Tuning a nanobody against a bacterial glutaredoxin

The target is a bacterial glutaredoxin, or possibly one domain of it, from a family of small redox proteins. The site of interest spans a stretch of beta strand and nearby helices and loops, offering hydrophobic side chains, exposed backbone and charges of both signs.

Target sequence: MNSKKNIKIYTTNACGYCKKAKALLNLYDVSYQELIIKNDKDRDYMADLSGGKRTVPQIFIDNLNVGGYDDIYALHKDGKLKNLLI

Starting nanobody (VHH) sequence: EVQLVESGGGLVQPGGSLRLSCAASGGSSSLDLVGWFRQAPGKEREFVAAINTRVNERAYADSVKGRFTISADNSKNTAYLQMNSLKPEDTAVYYCAKLGYSSSGDWGQGTLVTVSS

Predicted starting complex, target first:
Amino acid sequence: MNSKKNIKIYTTNACGYCKKAKALLNLYDVSYQELIIKNDKDRDYMADLSGGKRTVPQIFIDNLNVGGYDDIYALHKDGKLKNLLI
Amino acid sequence: EVQLVESGGGLVQPGGSLRLSCAASGGSSSLDLVGWFRQAPGKEREFVAAINTRVNERAYADSVKGRFTISADNSKNTAYLQMNSLKPEDTAVYYCAKLGYSSSGDWGQGTLVTVSS
């Protein structure tokens, strides 16, 4: 089964790229935890985990930051995203 | 454009060790997010390990956890895969790739690892 990876995505409400990122994860039928950024403290925490990146979305697979939507889309197009998620 | 070249493969006995190298050249010198993949005969390519050097985060496939270690040396723009306690099931062509937005779509030639007595 595909549920062995711990997948997290940081988002905000009303975020177009966040919706696209979640749709891409759903295409692979994987479970993930959505962590909604509500204030500057939440964003600072996400930035610390992502090497200073403050934009959403930010995706983590087994605590490995793999980047935002553009990053996972590139992995998807390259045929590498499935291997990381499953 | 970044080009990644795999090396260090070879024939090794079960229980042995090998260290693979993934050297970057060309346009980008940064190996921020690098992964190793492998493809055994008749099987699909599978993930082995990845490292995010900006935050020193690593991930491994379950089949290699505790036996393989990914690392990077930024001064040489090179990532490494230390493979210990090798098993015949680890026999495959190993590929490295820069991951994320700046990734290349093309796989390299890879480096063959054969684990056999």

Every structure and outcome here is computed, and none has been checked by experiment. Residues are numbered sequentially along each chain, not by an antibody scheme.

In the starting model, the binder's CDR1 and CDR2 loops meet the target strand at L64, N65 and V66. CDR3 lies along the helical region from target D70 to L84, while framework residues touch target K80, N83 and L84. Each round mutates the best design so far, called the incumbent.

Round 1. What do R54W in CDR2 and Y101L and S104L in CDR3 do together?

Result: The trio is predicted to be strongly deleterious. Originally, binder R54 hydrogen bonds to the backbone of target G51, and the backbones of binder Y101 and S104 bond to target D71 and K80. The more hydrophobic variant cannot be placed reliably, and no single mutation can be blamed.

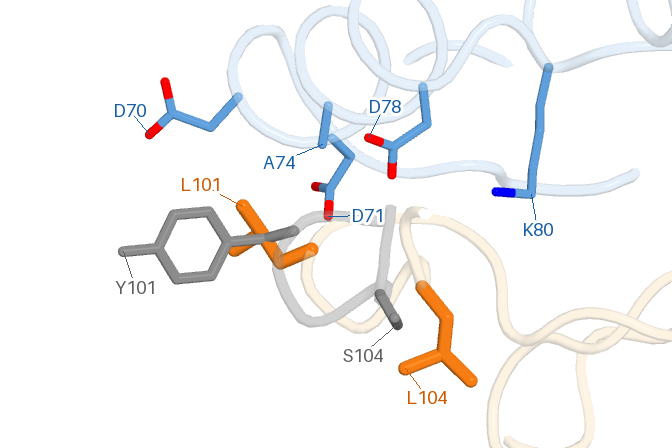
Y101L and S104L, with old side chains in gray and new ones in orange, beside target D70, D71, D78 and K80 in blue. Only one of the repeated predictions is pictured each time, with dashes for its possible hydrogen bonds; a bond that most other predictions lack is treated as absent in the text.

Round 2. How does Y101K fare in CDR3?

Result: It comes out ahead in the prediction and becomes the incumbent. The lysine keeps the tyrosine's contact with target D70 and its backbone hydrogen bond to target D71, and now rests against D71 too. A positive side chain plausibly suits these two aspartates, although no salt bridge appears.

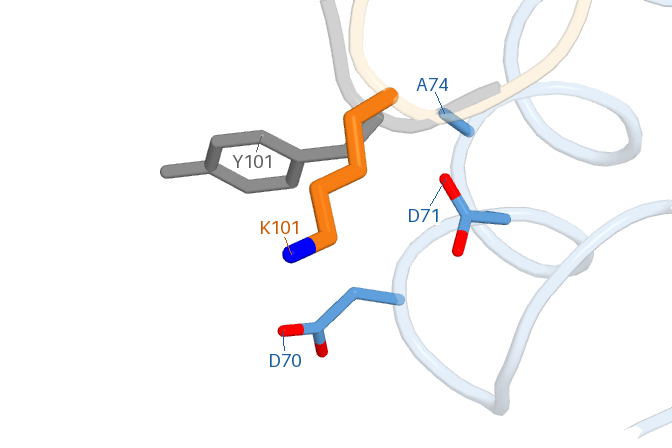
Y101K beside target D70, D71 and A74.

Round 3. What happens with S104P in CDR3?

Result: This mutation is predicted to be deleterious. The backbone hydrogen bond from binder S104 to target K80 disappears, and the proline only grazes target D78 and K80. Binder L99 also loses target L84, suggesting that the rigid ring shifts the loop.

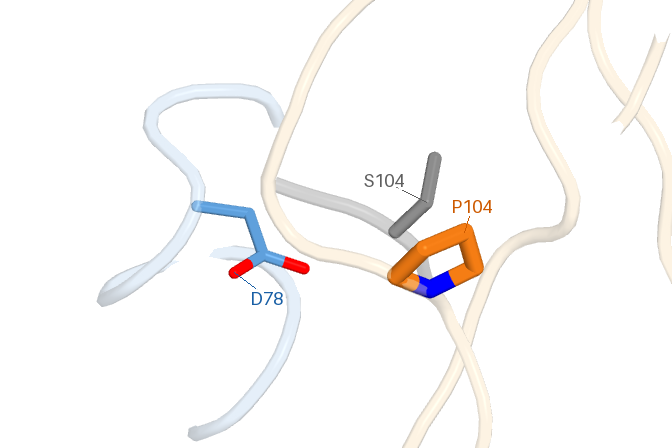
S104P near target D78.

Round 4. And G105Q, one position along?

Result: It falls behind in the prediction. Binder G105 hardly reaches target D78 and K80, whereas the glutamine settles against D78. That added contact does not explain the loss; perhaps the loop needs glycine's flexibility.

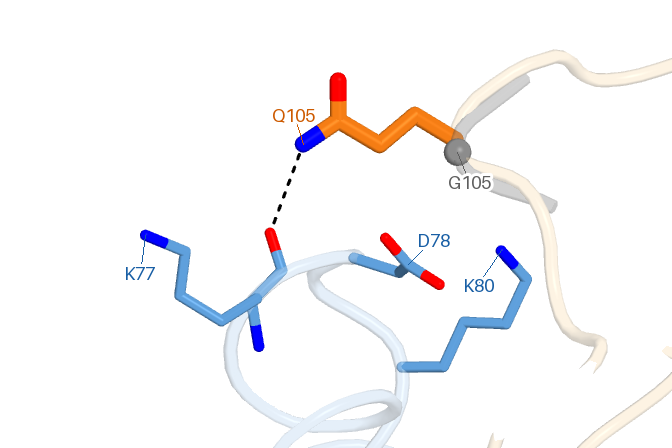
G105Q with target K77, D78 and K80.

Round 5. What comes of I51L and V55Y in CDR2, plus G100F in CDR3?

Result: The variant comes out far behind in the prediction. In the incumbent, binder V55 rests on target S50, binder I51 skims target L64, and binder G100 skims target D71, A74 and L75. Two new aromatic rings may crowd the interface, but there is no dependable model to confirm it.

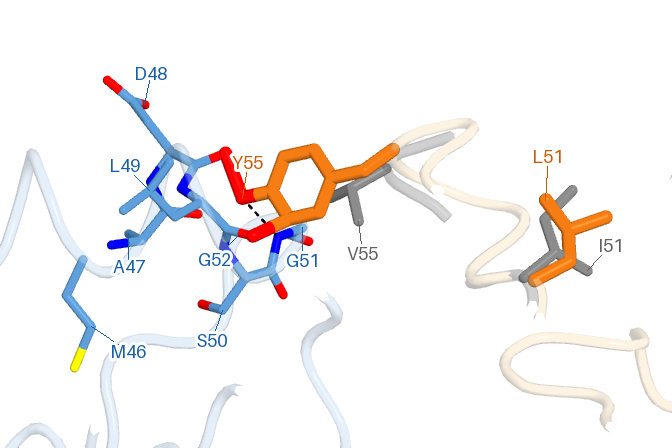
V55Y and I51L with the target stretch from M46 to G52.

Round 6. What about R58H in CDR2 with A97M and L99G in CDR3?

Result: The set is predicted to be highly deleterious. Binder position 58 stays peripheral, and M97 meets target K80 as the alanine did. Binder L99 lay against target L75 and L84, but the glycine makes no lasting contact. Binder K101 also stops resting on target D71, while binder R54 gains packing against target G51. Losing the leucine's hydrophobic contact is a likely cause, though it is not tested alone.

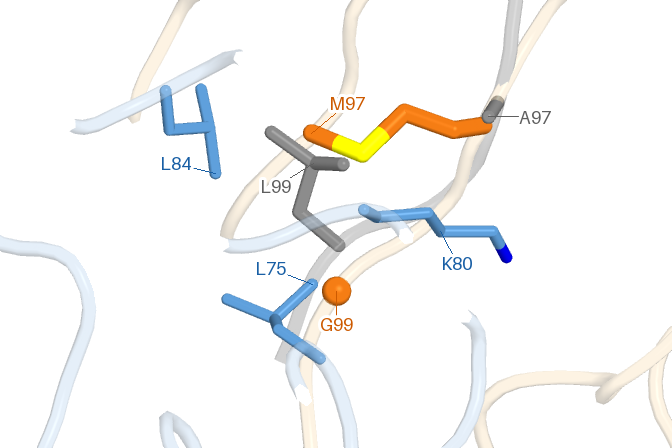
A97M and L99G with target L75, K80 and L84.

Round 7. What does I51L do by itself?

Result: It is predicted to be neutral, and the incumbent stays. Either side chain only brushes target L64. This suggests that the drop in round 5 owes more to V55Y, G100F or both.

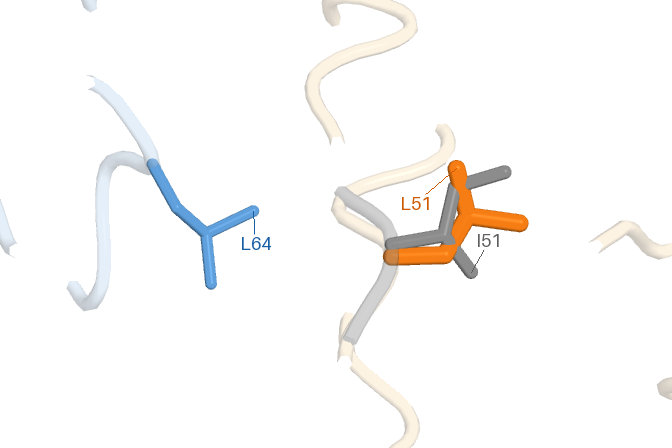
I51L near target L64.

Round 8. How do R58K in CDR2 and S103N and G105F in CDR3 combine?

Result: They land far behind in the prediction, with no trustworthy placement on the target. Binder R58 and G105 had only glancing contacts, while S103 hydrogen bonded to target D78. Disturbing that bond or putting a ring in place of glycine could each be costly.

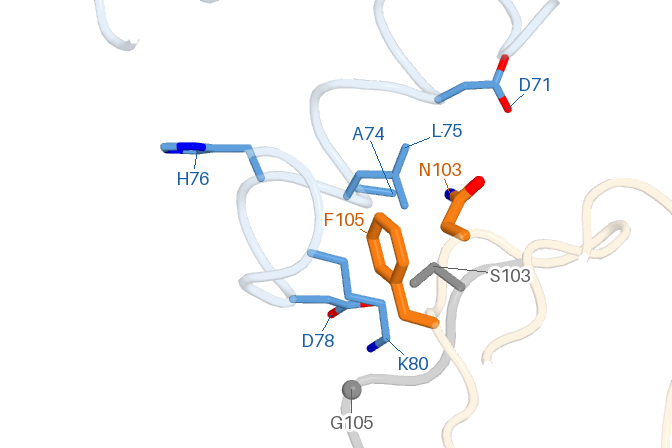
G105F and S103N laid onto the earlier design's pose, near target A74, L75, D78 and K80.

Round 9. What is the effect of V55N in CDR2?

Result: It is predicted to be strongly deleterious. The valine's contact with target S50 gives way to a hydrogen bond to the backbone of target L49, and binder R54 loses its bond to target G51. The new bond may not repay the lost contacts and the cost of taking an amide out of water.

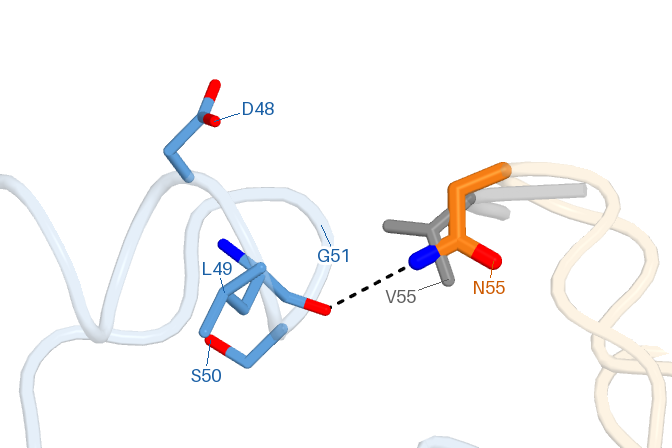
V55N beside target D48, L49, S50 and G51.

Round 10. How does CDR1 respond to L33Y?

Result: The mutant trails far behind in the prediction. Binder L33 sits on the hydrophobic pair of target L64 and V66, and with tyrosine the complex is no longer modelled with confidence. The larger, polar-tipped ring probably does not fit there.

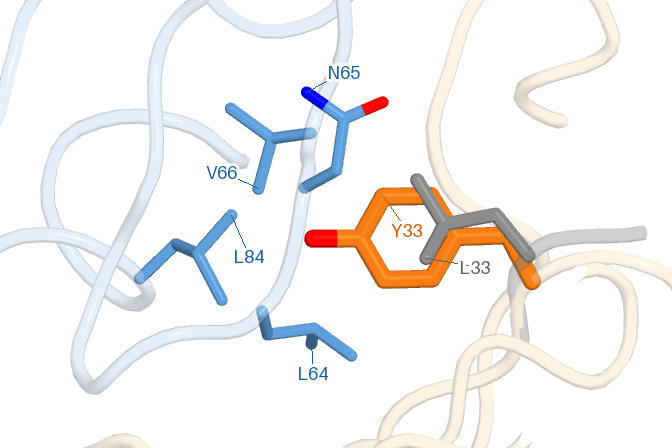
L33Y with target L64, N65, V66 and L84.

Round 11. What if CDR3 takes G100L, S103N and G105F?

Result: This combination is predicted to be severely deleterious. It replaces two binder glycines that lightly touch the target and the serine bonded to target D78, and its own contacts are uncertain. S103N and G105F also appear in round 8, which casts suspicion on them without separating them.

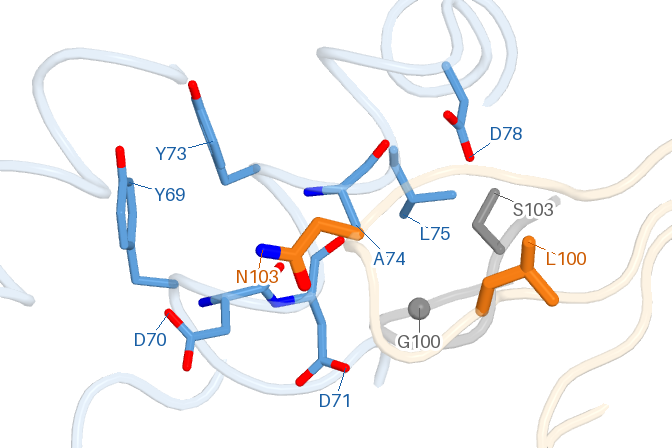
S103N and G100L laid onto the earlier design's pose, near target D71, A74, L75 and D78.

Round 12. Where do T53S and V55A in CDR2, with S104P in CDR3, leave the design?

Result: They are predicted to be beneficial, and all three enter the incumbent. Binder A55 keeps the valine's contact with target S50, while S53 and P104 hold no stable contact. Binder R54 now nestles against target G51 and is no longer close to the like charge of target K53, though binder L33 loses target L64. Reduced repulsion may contribute. S104P was deleterious alone, so its partners apparently either outweigh its cost or change its effect.

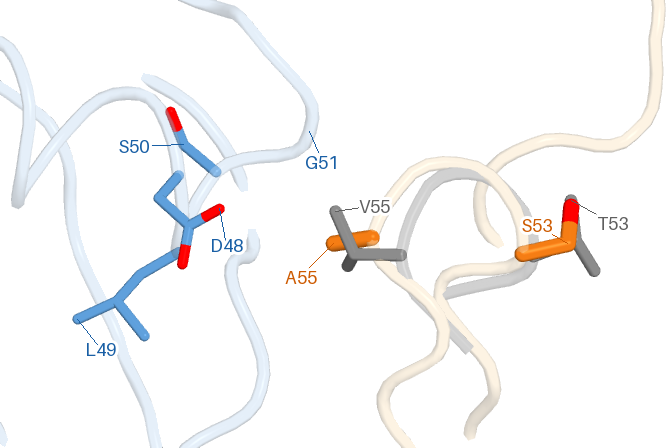
V55A and T53S with target D48, L49, S50 and G51.

Round 13. What follows from N52H in CDR2?

Result: It comes out far behind in the prediction. Binder N52 leans on target L64 and hydrogen bonds to the backbone of target N65. The histidine variant finds no convincing position, perhaps because its ring cannot reproduce the small amide's geometry.

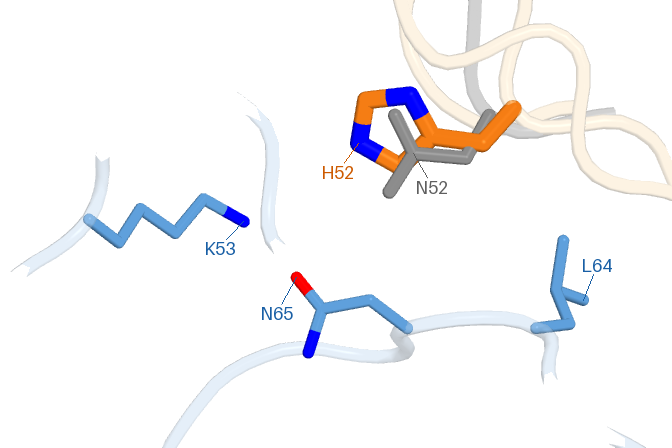
N52H beside target K53, L64 and N65.

Round 14. How do A50V, R54K and E57D play out in CDR2?

Result: Together they are predicted to be strongly deleterious, leaving the new contacts unresolved. In the incumbent, binder A50 and E57 touch target L64, and binder E57 and R54 bond to the backbones of target N65 and G51. The mutations are chemically mild, but valine could crowd the strand and aspartate could fall short of it.

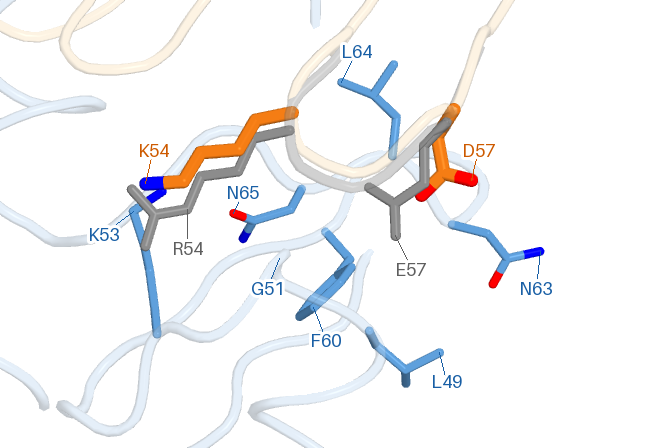
E57D and R54K with target G51, K53, L64 and N65.

Round 15. What about A50L and R54Y in CDR2 with A97Y in CDR3?

Result: The prediction puts this variant far behind, with no reliable arrangement of the complex. Binder A50 and A97 already reach target L64 and K80 with just a methyl group, so larger residues may lack room. The arginine bonded to target G51 is also replaced.

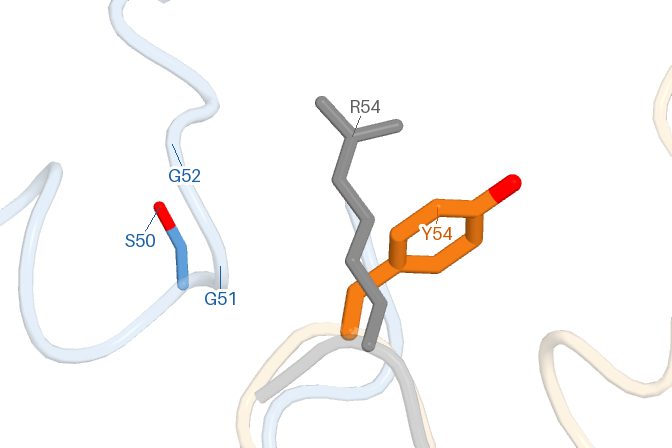
R54Y laid onto the earlier design's pose, near target S50, G51 and G52.

Round 16. What does R54T do alone?

Result: It is predicted to be neutral and is not carried forward. Threonine still lies against target G51 but gives up the hydrogen bond to its backbone. That bond therefore seems dispensable here, a reason not to blame position 54 automatically for the earlier combined losses.

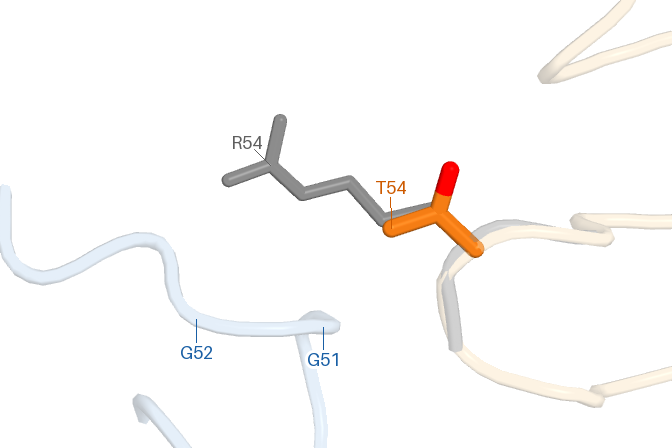
R54T beside target G51 and G52.

Round 17. How does A59V in CDR2 compare?

Result: It comes out behind in the prediction. Valine keeps the alanine's contact with target L64 and adds target D62. Pressing a hydrophobic group against a carboxylate may be unfavorable, though the contacts alone do not settle it.

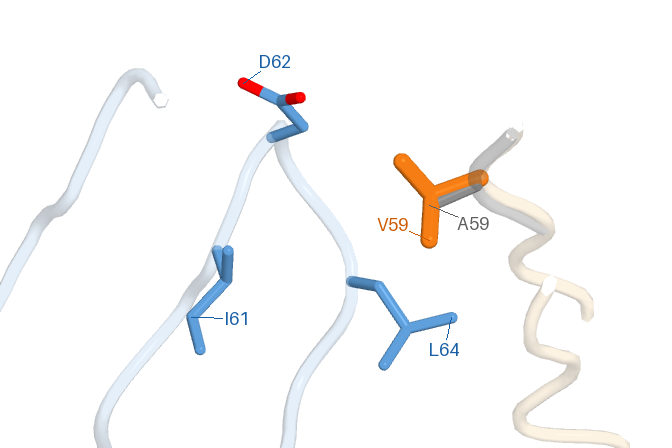
A59V with target I61, D62 and L64.

Round 18. What happens with L33N in CDR1 and G100A and G105S in CDR3?

Result: The three are predicted to be highly deleterious, and the variant's placement is uncertain. In this incumbent, binder L33 touches target V66, binder G100 grazes the helix around target A74, and the backbone of binder G105 bonds to target K80. A lost hydrophobic contact or a less flexible CDR3 could be responsible.

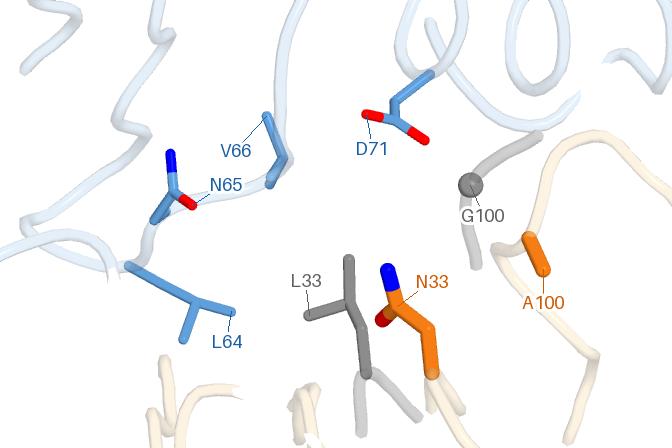
L33N and G100A with target L64, N65, V66 and D71.

Round 19. What do S29A in CDR1, E57Q in CDR2 and S102D in CDR3 bring?

Result: They are predicted to be beneficial and join the incumbent. Binder positions 29 and 102 have no persistent contact before or after. Binder Q57 keeps the glutamate's contacts with target L64 and N65 and adds a hydrogen bond to the backbone of target L49. Binder L33 regains target L64, while binder A55 and A59 lose target S50 and L64, respectively. An amide can donate a hydrogen bond where a carboxylate cannot, a plausible explanation, but E57Q is not tested alone.

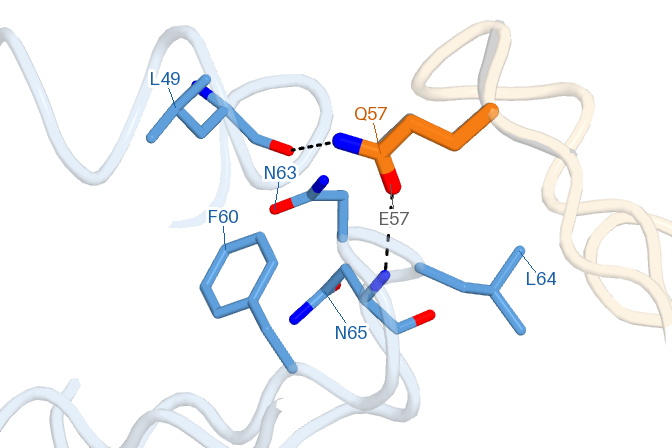
E57Q with target L49, F60, N63, L64 and N65.

The round 19 design is the best overall. It carries S29A, T53S, V55A, E57Q, Y101K, S102D and S104P, and comes out far ahead of the start in the prediction, with a confidently modelled interface.

Final sequence: EVQLVESGGGLVQPGGSLRLSCAASGGSASLDLVGWFRQAPGKEREFVAAINSRANQRAYADSVKGRFTISADNSKNTAYLQMNSLKPEDTAVYYCAKLGKDSPGDWGQGTLVTVSS

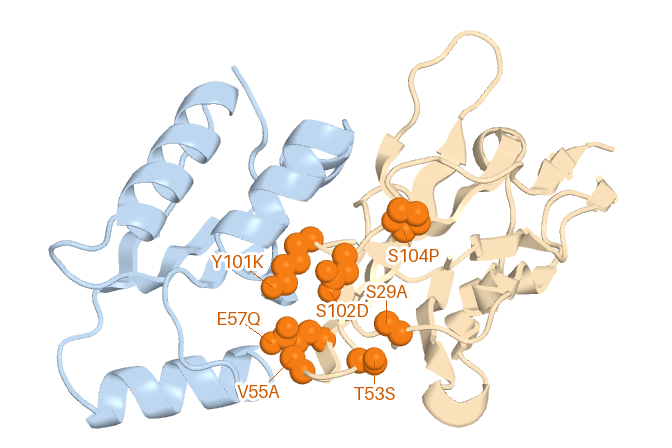
The whole final complex, with the target in pale blue, the binder in pale orange and side chains that differ from the start as orange spheres.

So what does this target want from a binder? At the strand, the predictions favor a leucine at binder position 33 against target L64 and V66, and amides that bond to exposed backbone: binder N52 to target N65, and binder Q57 to target N65 and L49. Nearby, they favor alanine at binder position 59 and a small nonpolar residue at 55. Binder position 51 accepts leucine and 54 accepts threonine. In the final model, binder R54 lacks its bond to target G51 and again sits near target K53, so it seems an unlikely anchor.

Along the helices, the predictions favor lysine at binder position 101 beside target D70 and D71. The best design also retains hydrophobic L99 against target L75, S103 bonded to target D78, and a glycine at 105 whose backbone bonds to target K80. Binder A97 and W107 touch that same lysine, while binder F37, R45 and F47 gather around target N83, although these framework residues and W107 are never varied.

The predictions argue against extra bulk at binder positions 33, 52, 59 and 105, and against asparagine at 55. Less certainly, since the evidence comes from combined mutations, they disfavor enlarging binder A50 or G100, replacing S103 or stripping the side chain from L99. An added contact is not enough by itself: G105Q, V55N and A59V each make one, and each comes out behind in the prediction.